Client: My target is a DUF695 domain-containing protein from Cryptosporangium: MADVAEHVVVARYRLAPGPSGTATNLANVYQLEEQLASAIETAGAGEFEQPQFGRDESGENELVLSAYGPDANRLFAAMEPALRSFPARPASVLLHYGAYDDPNAAEQLVRL

The starting binder is an antibody Fv: VH: EVTLKESGPALVKPTQTLTLTCTFSGFSVSNVQFIAGWIRQPPGKALEWLANITGDDKKFYNPSLKNRLTISKDTSKNQVVLTMTNMDPVDTATYYCARFKKQFFDVWGQGTMVTVSS VL: DIQMTQSPSSLSASVGDRVTITCLASEDVLDLLAWYQQKPGKAPKLLIYAADILQSGVPSRFSGSGSGTDYTLTISSLQPEDFATYYCQQGGLFPWTFGGGTKVEIK

In silico complex, binder last:
């Protein structure tokens, strides 16, 4: 049952400014969103949140992709092919083995 | 079809707190894909974003107004609520609620005019 | 905050004319740019999102283009119902900001 969304998987990508040659454009982000939502649903692993755009602590542009489900390992396994195919770098994935606001939950950081 | 309806007072005195409610039909405010926000427009002026809230209760505020704004949800009534403290005549505007999707506002309420005067 | 500068602030054109409105962002907004139409006394209506994607139900005479900091809304053949104010909005860099608007008047 995914009603409590106990674990969280958070992927973060640095986005390069404008025409600097990044592969990041909105069609690719929308395609990634569809791929992730479909993969998570097919695996029965949880639910995918709308992509978020913002700035990280250092002020750099960032794409944040989050999913919730009972098992962060199953979530990440479903997401991983699409996450690795998206070319923006640096990129990392945080597996959070508990509620998103639980500071005591175990975590695993994966570099893409 | 998703629709939104704002409600709240038409007139507020300076220093008072404004509370606005947005009632959603056709989509649950608890859905993990839900994001909605508030935008205001002073008469004859441009639109200004105020705040957003997500289905899992993450909140985002315009930094210029952060200390005056609170956004929340009432899931039993399928509503989003905005509270703005210390109202001033410069806050006179039409206030809109709108659904936020793909970084933009794709469905808007009709708006509610709020006049701040003594 | 990202400053969104629209030009022109107003224009007059005849039915059938091609109308072009521009929006300049003070920083790259990563194509996260929308165009809204607002008629007097009405809520804004989303026309274009992600710089060039037409919102469902919007006539095909509307189109968007641009990237980085420079964006354009084009109405290929102006109709009487297109009398309105048009706003751009960036959704790429927090906080989300709107342009000052372009009022389109039909001659």
């Amino acid at each position: 049952m995914a009603d409590v969304a106990e674990h969280v998987v958070v992927a973060r990508y640095r986005l390069a400014p404008g025409p600097s040659g990044t592969a990041t454009n909105l069609a690719n982000v929308y395609q990634l969103e569809e791929q992730l939502a479909s993969a998570i649903e097919t695996a029965g692993a949880g639910e995918f949140e709308q992509p978020q755009f913002g700035r990280d602590e250092s002020g750099e542009n960032e794409l944040v992709l989050s999913a919730y489900g009972p098992d962060a390992n199953r979530l990440f396994a479903a997401m991983e092919p699409a996450l690795r195919s998206f070319p923006a770098r640096p990129a990392s994935v945080l597996l959070h083995y508990g509620a998103y606001d639980d500071p005591n939950a175990a975590e695993q950081l994966v570099r893409l | 079809e998703v629709t939104l309806k704002e409600s709240g007072p038409a007139l507020v005195k300076p220093t008072q707190t404004l509370t606005l409610t947005c009632t959603f039909s056709g989509f649950s405010v608890s859905n993990v894909q839900f994001i909605a926000g508030w935008i205001r427009q002073p008469p004859g002026k441009a639109l200004e974003w105020l705040a957003n809230i997500t289905g899992d209760d993450k909140k985002f505020y315009n930094p210029s107004l952060k200390n005056r704004l609170t956004i929340s949800k009432d899931t039993s009534k399928n509503q989003v609520v905005l509270t703005m403290t210390n109202m001033d005549p410069v806050d006179t505007a039409t206030y809109y609620c709108a659904r936020f999707k793909k970084q933009f506002f794709d469905v808007w309420g009709q708006g509610t005019m709020v006049t701040v005067s003594s | 905050d990202i400053q969104m500068t629209q030009s022109p602030s107003s224009l007059s054109a005849s039915v059938g004319d091609r109308v072009t409105i521009t929006c300049l962002a003070s920083e790259d907004v990563l194509d996260l740019l929308a165009w809204y139409q607002q008629k007097p006394g009405k809520a804004p209506k989303l026309l274009i999102y992600a710089a060039d994607i037409l919102q469902s139900g919007v006539p095909s005479r509307f189109s968007g283009s641009g990237s980085g900091t420079d964006y354009t809304l084009t109405i290929s053949s102006l109709q009487p119902e297109d009398f309105a104010t048009y706003y751009c909005q960036q959704g790429g860099l927090f906080p989300w900001t709107f342009g000052g608007g372009t009022k389109v008047e039909i001659k």

How does it sit?

Consultant: All structures and outcomes here are computed predictions, with nothing measured. Numbering is sequential along each chain, and binder residues carry VH or VL.

VH meets an acidic stretch of the target: VH Gln33 hydrogen-bonds to Phe48 and Gln50, while VH Lys58 pairs with Glu49 and VH Lys102 with helical Glu33. VL covers target Leu26, Tyr30 and Phe53 and reaches Arg55.

Client: VH Gln33 bonds to the target's Phe48 backbone, and VL Asp31 rests on Leu26. Do VH p.Gln33Trp and VL p.Asp31Val leave the target bound more firmly than the start does?

Consultant: No, far less firmly in the prediction, so the start stays. No reliable pose emerges. Tryptophan may be too bulky here, but either substitution could be responsible.

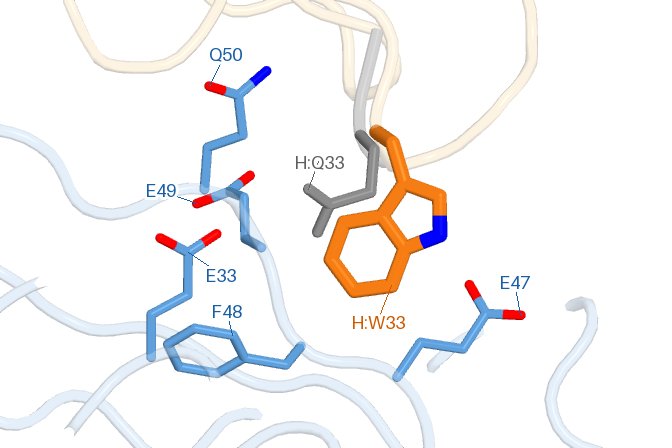
VH p.Gln33Trp laid onto the starting pose near Phe48 and Gln50, with the old side chain gray, the new orange and target residues blue. In every panel, a dashed line is a polar contact in that particular model; the text counts only contacts that most of the models share.

Client: VH Gln103 touches target Phe53, and VL Ala50 touches Leu26 and Tyr30. Where does VH p.Gln103Phe with VL p.Ala50Phe stand?

Consultant: Behind the start in predicted binding, so neither is kept. The added rings might crowd this surface, though there is no dependable pose to show it.

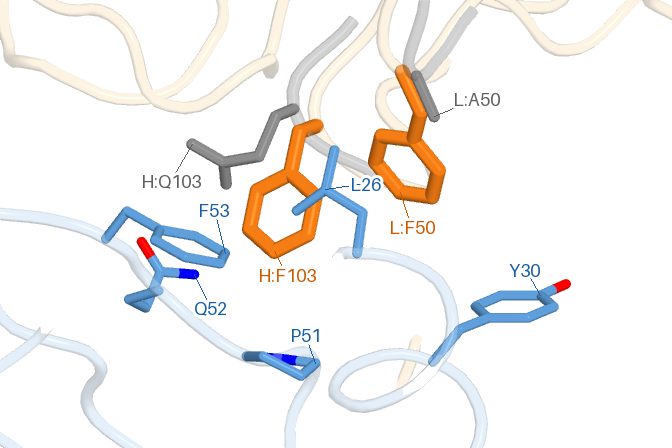
VH p.Gln103Phe and VL p.Ala50Phe near target Leu26, Tyr30 and Phe53.

Client: VH Asp56 hydrogen-bonds to target Tyr68, close to Glu49. Is VH p.Asp56Lys harmful or helpful?

Consultant: Helpful, by a large predicted margin, making this the best design so far. The lysine forms a salt bridge with target Glu6 and lies against Tyr68, which VH Val32 now also meets. Replacing charge repulsion with attraction probably explains the gain.

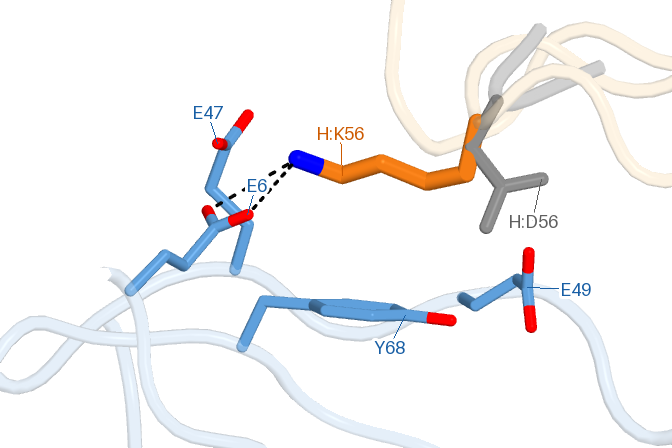
VH p.Asp56Lys among target Glu6, Glu47, Glu49 and Tyr68.

Client: VL Glu27 pairs with target Arg55, and VL Asp28 now grazes Pro17. Do VL p.Glu27Gln and VL p.Asp28Pro give a firmer hold?

Consultant: No, the modelled hold is about as firm, and neither is kept. The glutamine only brushes Arg55, the proline has no lasting contact, and VL Ile53 leaves target Tyr30. That salt bridge seems to contribute little.

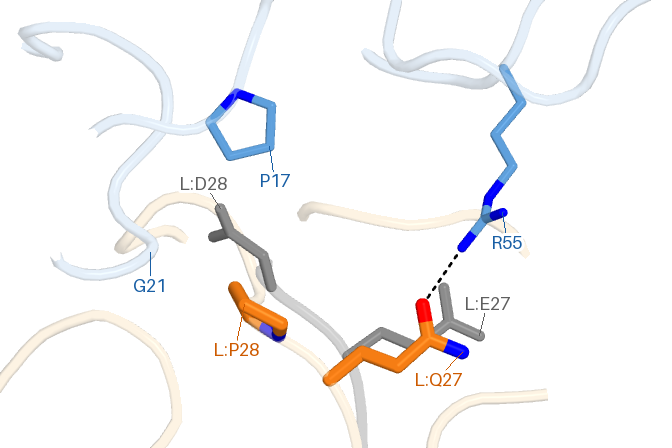
VL p.Glu27Gln and VL p.Asp28Pro near target Pro17 and Arg55.

Client: Returning to VH Gln33 and its bonds to target Phe48 and Gln50, where does VH p.Gln33Met stand?

Consultant: Predicted level with the best design so far, so glutamine stays. Methionine loses the Phe48 bond but keeps its backbone bond to Gln50 and leans on that residue, while VL Ala50 loses target Leu26. The new packing may offset the losses.

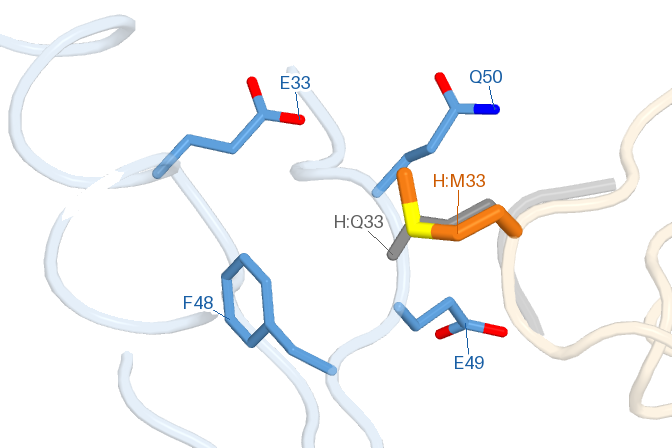
VH p.Gln33Met beside target Phe48 and Gln50.

Client: VH Lys101 skims target Gln50, and VL Gly92 skims Phe53 and Gly54. Do VH p.Lys101Thr and VL p.Gly92Leu harm or help?

Consultant: They are predicted to help, and both carry forward. The threonine still only skims Gln50, but the leucine settles against target Asn61. VH Lys56 gains a salt bridge to Glu47 and VL Leu93 meets Gly54, while VH Val32 loses Tyr68. Filling space beside Asn61 is a plausible reason, though the substitutions' effects cannot be separated.

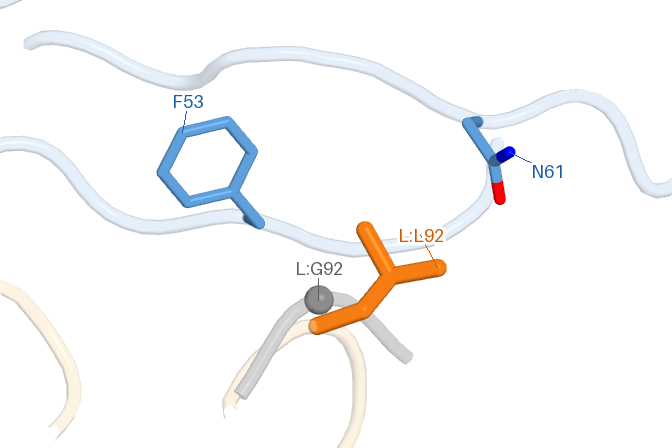
VL p.Gly92Leu near target Phe53 and Asn61.

Client: VH Thr54 hardly reaches target Glu49, and VL Glu27 pairs with Arg55. Is the target held more firmly with VH p.Thr54Met and VL p.Glu27Trp?

Consultant: No, about as firmly by prediction, so neither is adopted. Methionine lies along target Glu49 and Gln52, tryptophan rests on Arg55, and VL Leu30 loses a contact with Leu15. Hydrophobic bulk against these polar side chains apparently adds little.

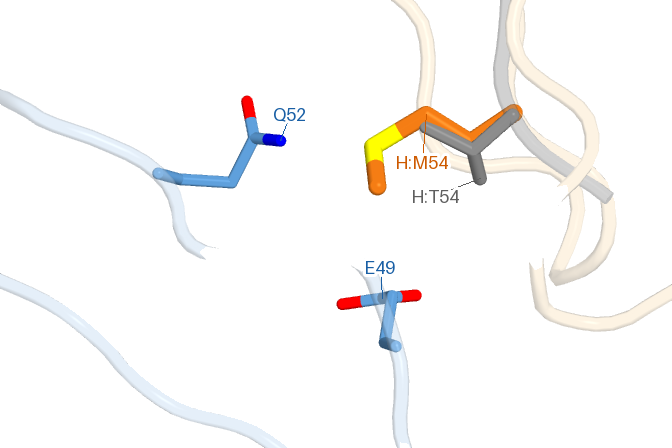
VH p.Thr54Met beside target Glu49 and Gln52.

Client: VH Phe100 bonds through its backbone to target Gln50, and VL Leu92 touches Asn61. Where does VH p.Phe100Val with VL p.Leu92Gln rank?

Consultant: Ahead in predicted binding, becoming the best design so far. Valine keeps the backbone bond, VL Gln92 hydrogen-bonds to Asn61, and VH Gln103 gains a bond to the target's Pro51 backbone. An amide partner may suit Asn61, and the smaller valine may let its loop settle, but neither can take sole credit.

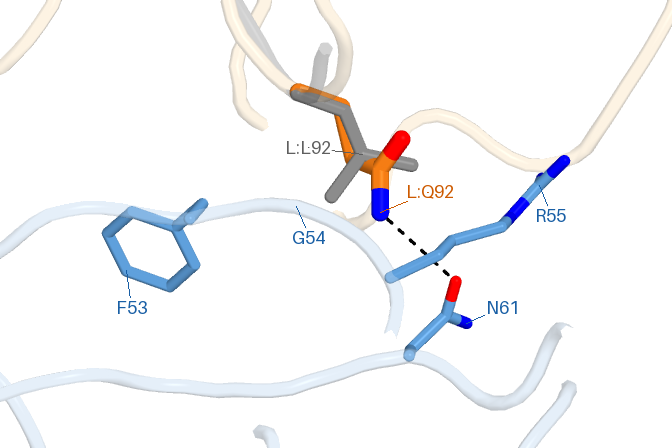
VL p.Leu92Gln near target Phe53, Gly54, Arg55 and Asn61.

Client: VH Lys56 pairs with target Glu6 and touches Tyr68. Is VH p.Lys56Arg harmful or helpful?

Consultant: Roughly neutral in the model, so lysine stays. Arginine bridges to target Glu6 and Glu47 and still touches Tyr68. Positive charge seems to matter more than which residue supplies it.

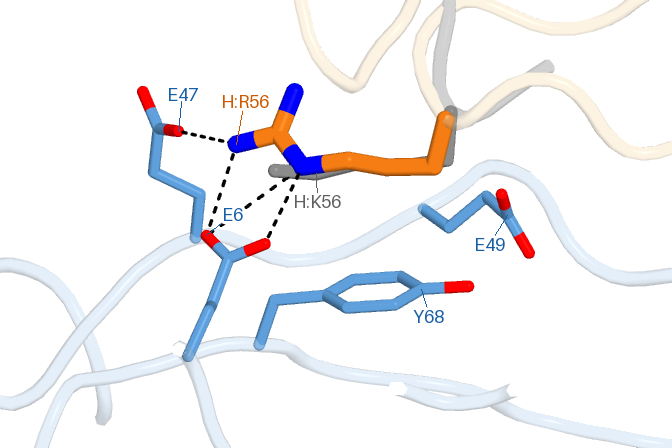
VH p.Lys56Arg among target Glu6, Glu47 and Tyr68.

Client: VL Phe94 only brushes target Gln52. Does VL p.Phe94Leu tighten binding?

Consultant: No, predicted binding is similar, and phenylalanine remains. Leucine makes no persistent target contact, suggesting that the ring's light touch matters little.

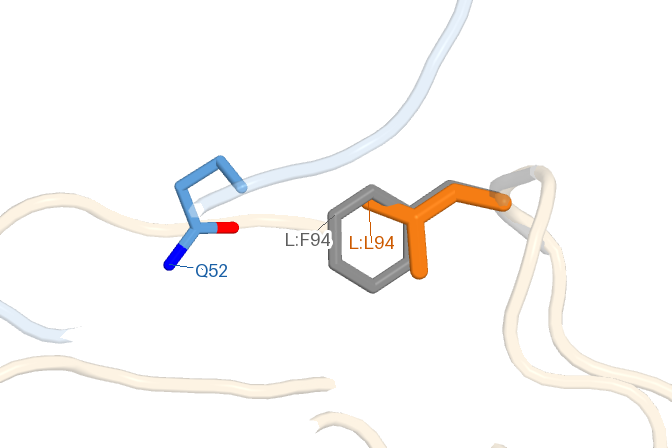
VL p.Phe94Leu near target Gln52.

Client: VH Ile35 sits against target Gln50. Where does VH p.Ile35Asn stand?

Consultant: Level, as computed, so isoleucine stays. Asparagine only grazes target Gln50 and Gln52, so close packing here appears dispensable.

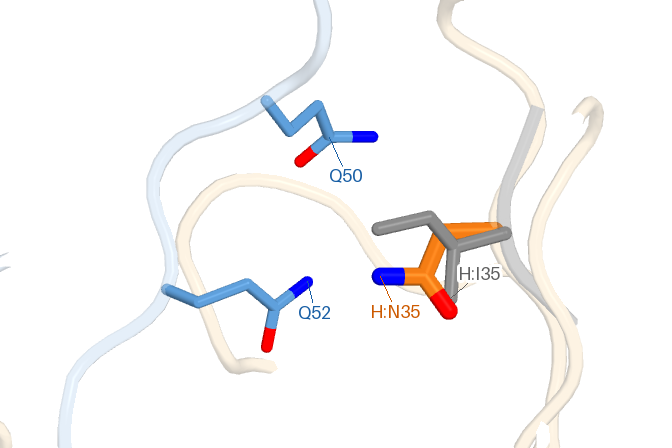
VH p.Ile35Asn near target Gln50 and Gln52.

Client: VH Phe60 has a glancing contact with target Gln52. Does VH p.Phe60Pro hurt or help the complex?

Consultant: Neither, by prediction, and it is not kept. Proline has no stable contact with the target, which fits a position at the margin of the interface.

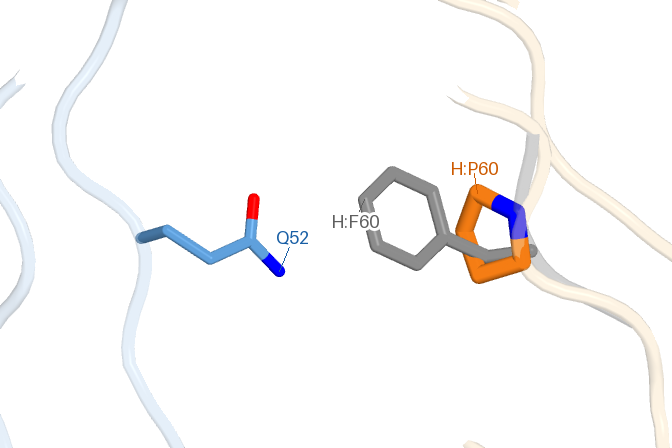
VH p.Phe60Pro near target Gln52.

Client: VH Lys56 engages target Glu6 and Tyr68, while VH Gln103 bonds to Pro51 and touches Phe53. Do VH p.Lys56Met and VH p.Gln103Phe bind the target more firmly?

Consultant: No, less firmly in the model, so both are set aside. Methionine keeps Tyr68 but loses the salt bridge. Phenylalanine contacts target Tyr30, Pro51 and Phe53 but loses the hydrogen bond, and VL Leu30 gains Phe53. The extra packing probably fails to repay the polar losses, though each substitution's share is unknown.

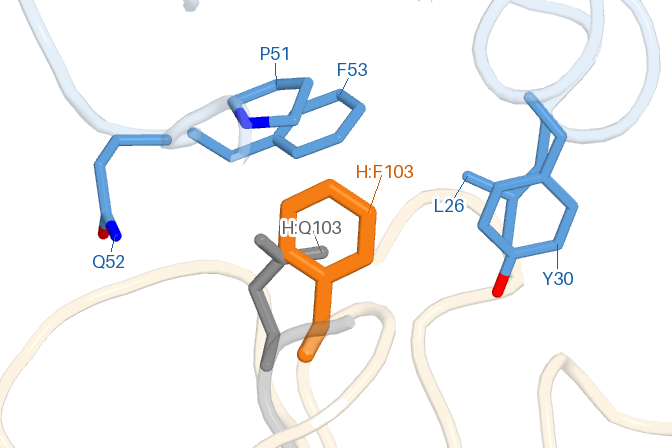
VH p.Gln103Phe among target Tyr30, Pro51 and Phe53.

Client: VL Gly91 scarcely meets target Phe53. How does VL p.Gly91Ala compare with the best design so far?

Consultant: Level in predicted binding, so glycine stays. Alanine meets Phe53 just as faintly, and VL Ile53 regains target Tyr30. There seems to be room for a methyl group but no reward.

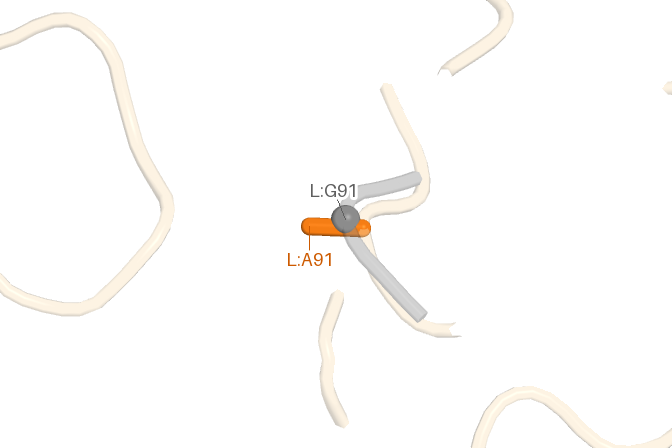
VL p.Gly91Ala, with no target residue close enough to draw.

Client: VH Thr101 skims target Gln50. Is VH p.Thr101Ser harmful or helpful?

Consultant: The prediction is roughly neutral, and threonine remains. Serine skims Gln50 too, and VL Ile53 again picks up target Tyr30. Threonine's methyl group appears unimportant.

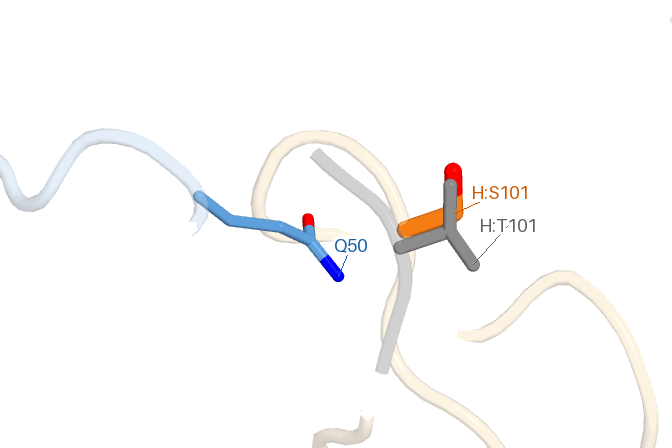
VH p.Thr101Ser beside target Gln50.

Client: VL Glu27 pairs with target Arg55, and VL Leu32 lies against Leu26 and Phe53. Do VL p.Glu27His and VL p.Leu32Ile strengthen the hold?

Consultant: No, the expected hold is about the same, so neither is kept. Histidine only brushes Arg55, isoleucine preserves the hydrophobic contacts, and VL Gln92 gains a bond to the target's Gly54 backbone. The salt bridge again looks optional.

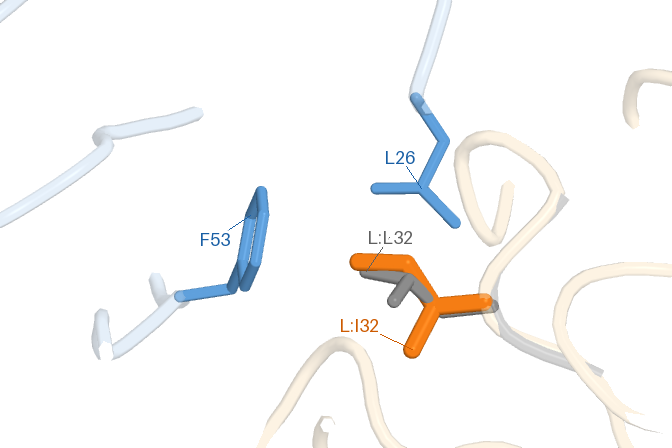
VL p.Leu32Ile beside target Leu26 and Phe53.

Client: Which design is best overall?

Consultant: The one carrying VH p.Asp56Lys, VH p.Phe100Val, VH p.Lys101Thr and VL p.Gly92Gln. It has a confidently modelled interface and is predicted to bind far better than the start: VH: EVTLKESGPALVKPTQTLTLTCTFSGFSVSNVQFIAGWIRQPPGKALEWLANITGKDKKFYNPSLKNRLTISKDTSKNQVVLTMTNMDPVDTATYYCARVTKQFFDVWGQGTMVTVSS VL: DIQMTQSPSSLSASVGDRVTITCLASEDVLDLLAWYQQKPGKAPKLLIYAADILQSGVPSRFSGSGSGTDYTLTISSLQPEDFATYYCQQGQLFPWTFGGGTKVEIK

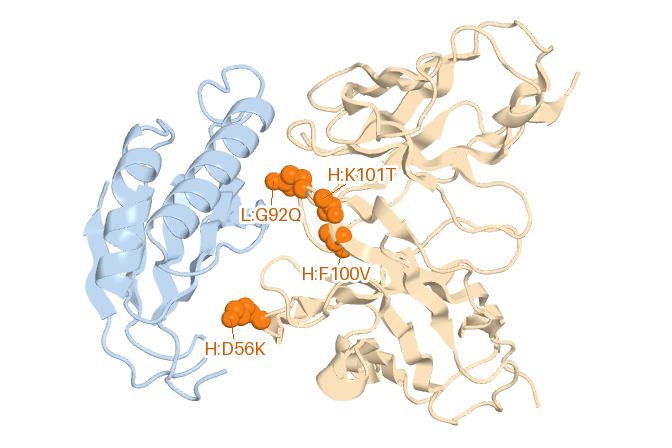
The whole final complex, with the target pale blue, the binder pale orange and side chains that differ from the start as orange spheres.

Client: What does this target want from a binder?

Consultant: Most clearly, the predictions favor a positive side chain at VH 56, facing the target's acidic patch of Glu6, Glu47 and Glu49. The favored design also has salt bridges from VH Lys58 and VH Lys102, neither of which is varied, and backbone bonds to target Gln50 from VH 33, 100 and 102.

On the evidence of paired substitutions, they favor hydrogen-bonding glutamines at VH 103 and VL 92, alongside valine at VH 100. Either leucine or isoleucine at VL 32 covers target Leu26 and Phe53, while VL 27, VL 94 and VH 60 tolerate change without gain.

The predictions argue against negative charge at VH 56 and against trading the polar contacts of VH 56 and VH 103 together for hydrophobic packing. Large aromatics at VH 33, VH 103 and VL 50 also deserve caution, since each appears only in pairs that rank worse.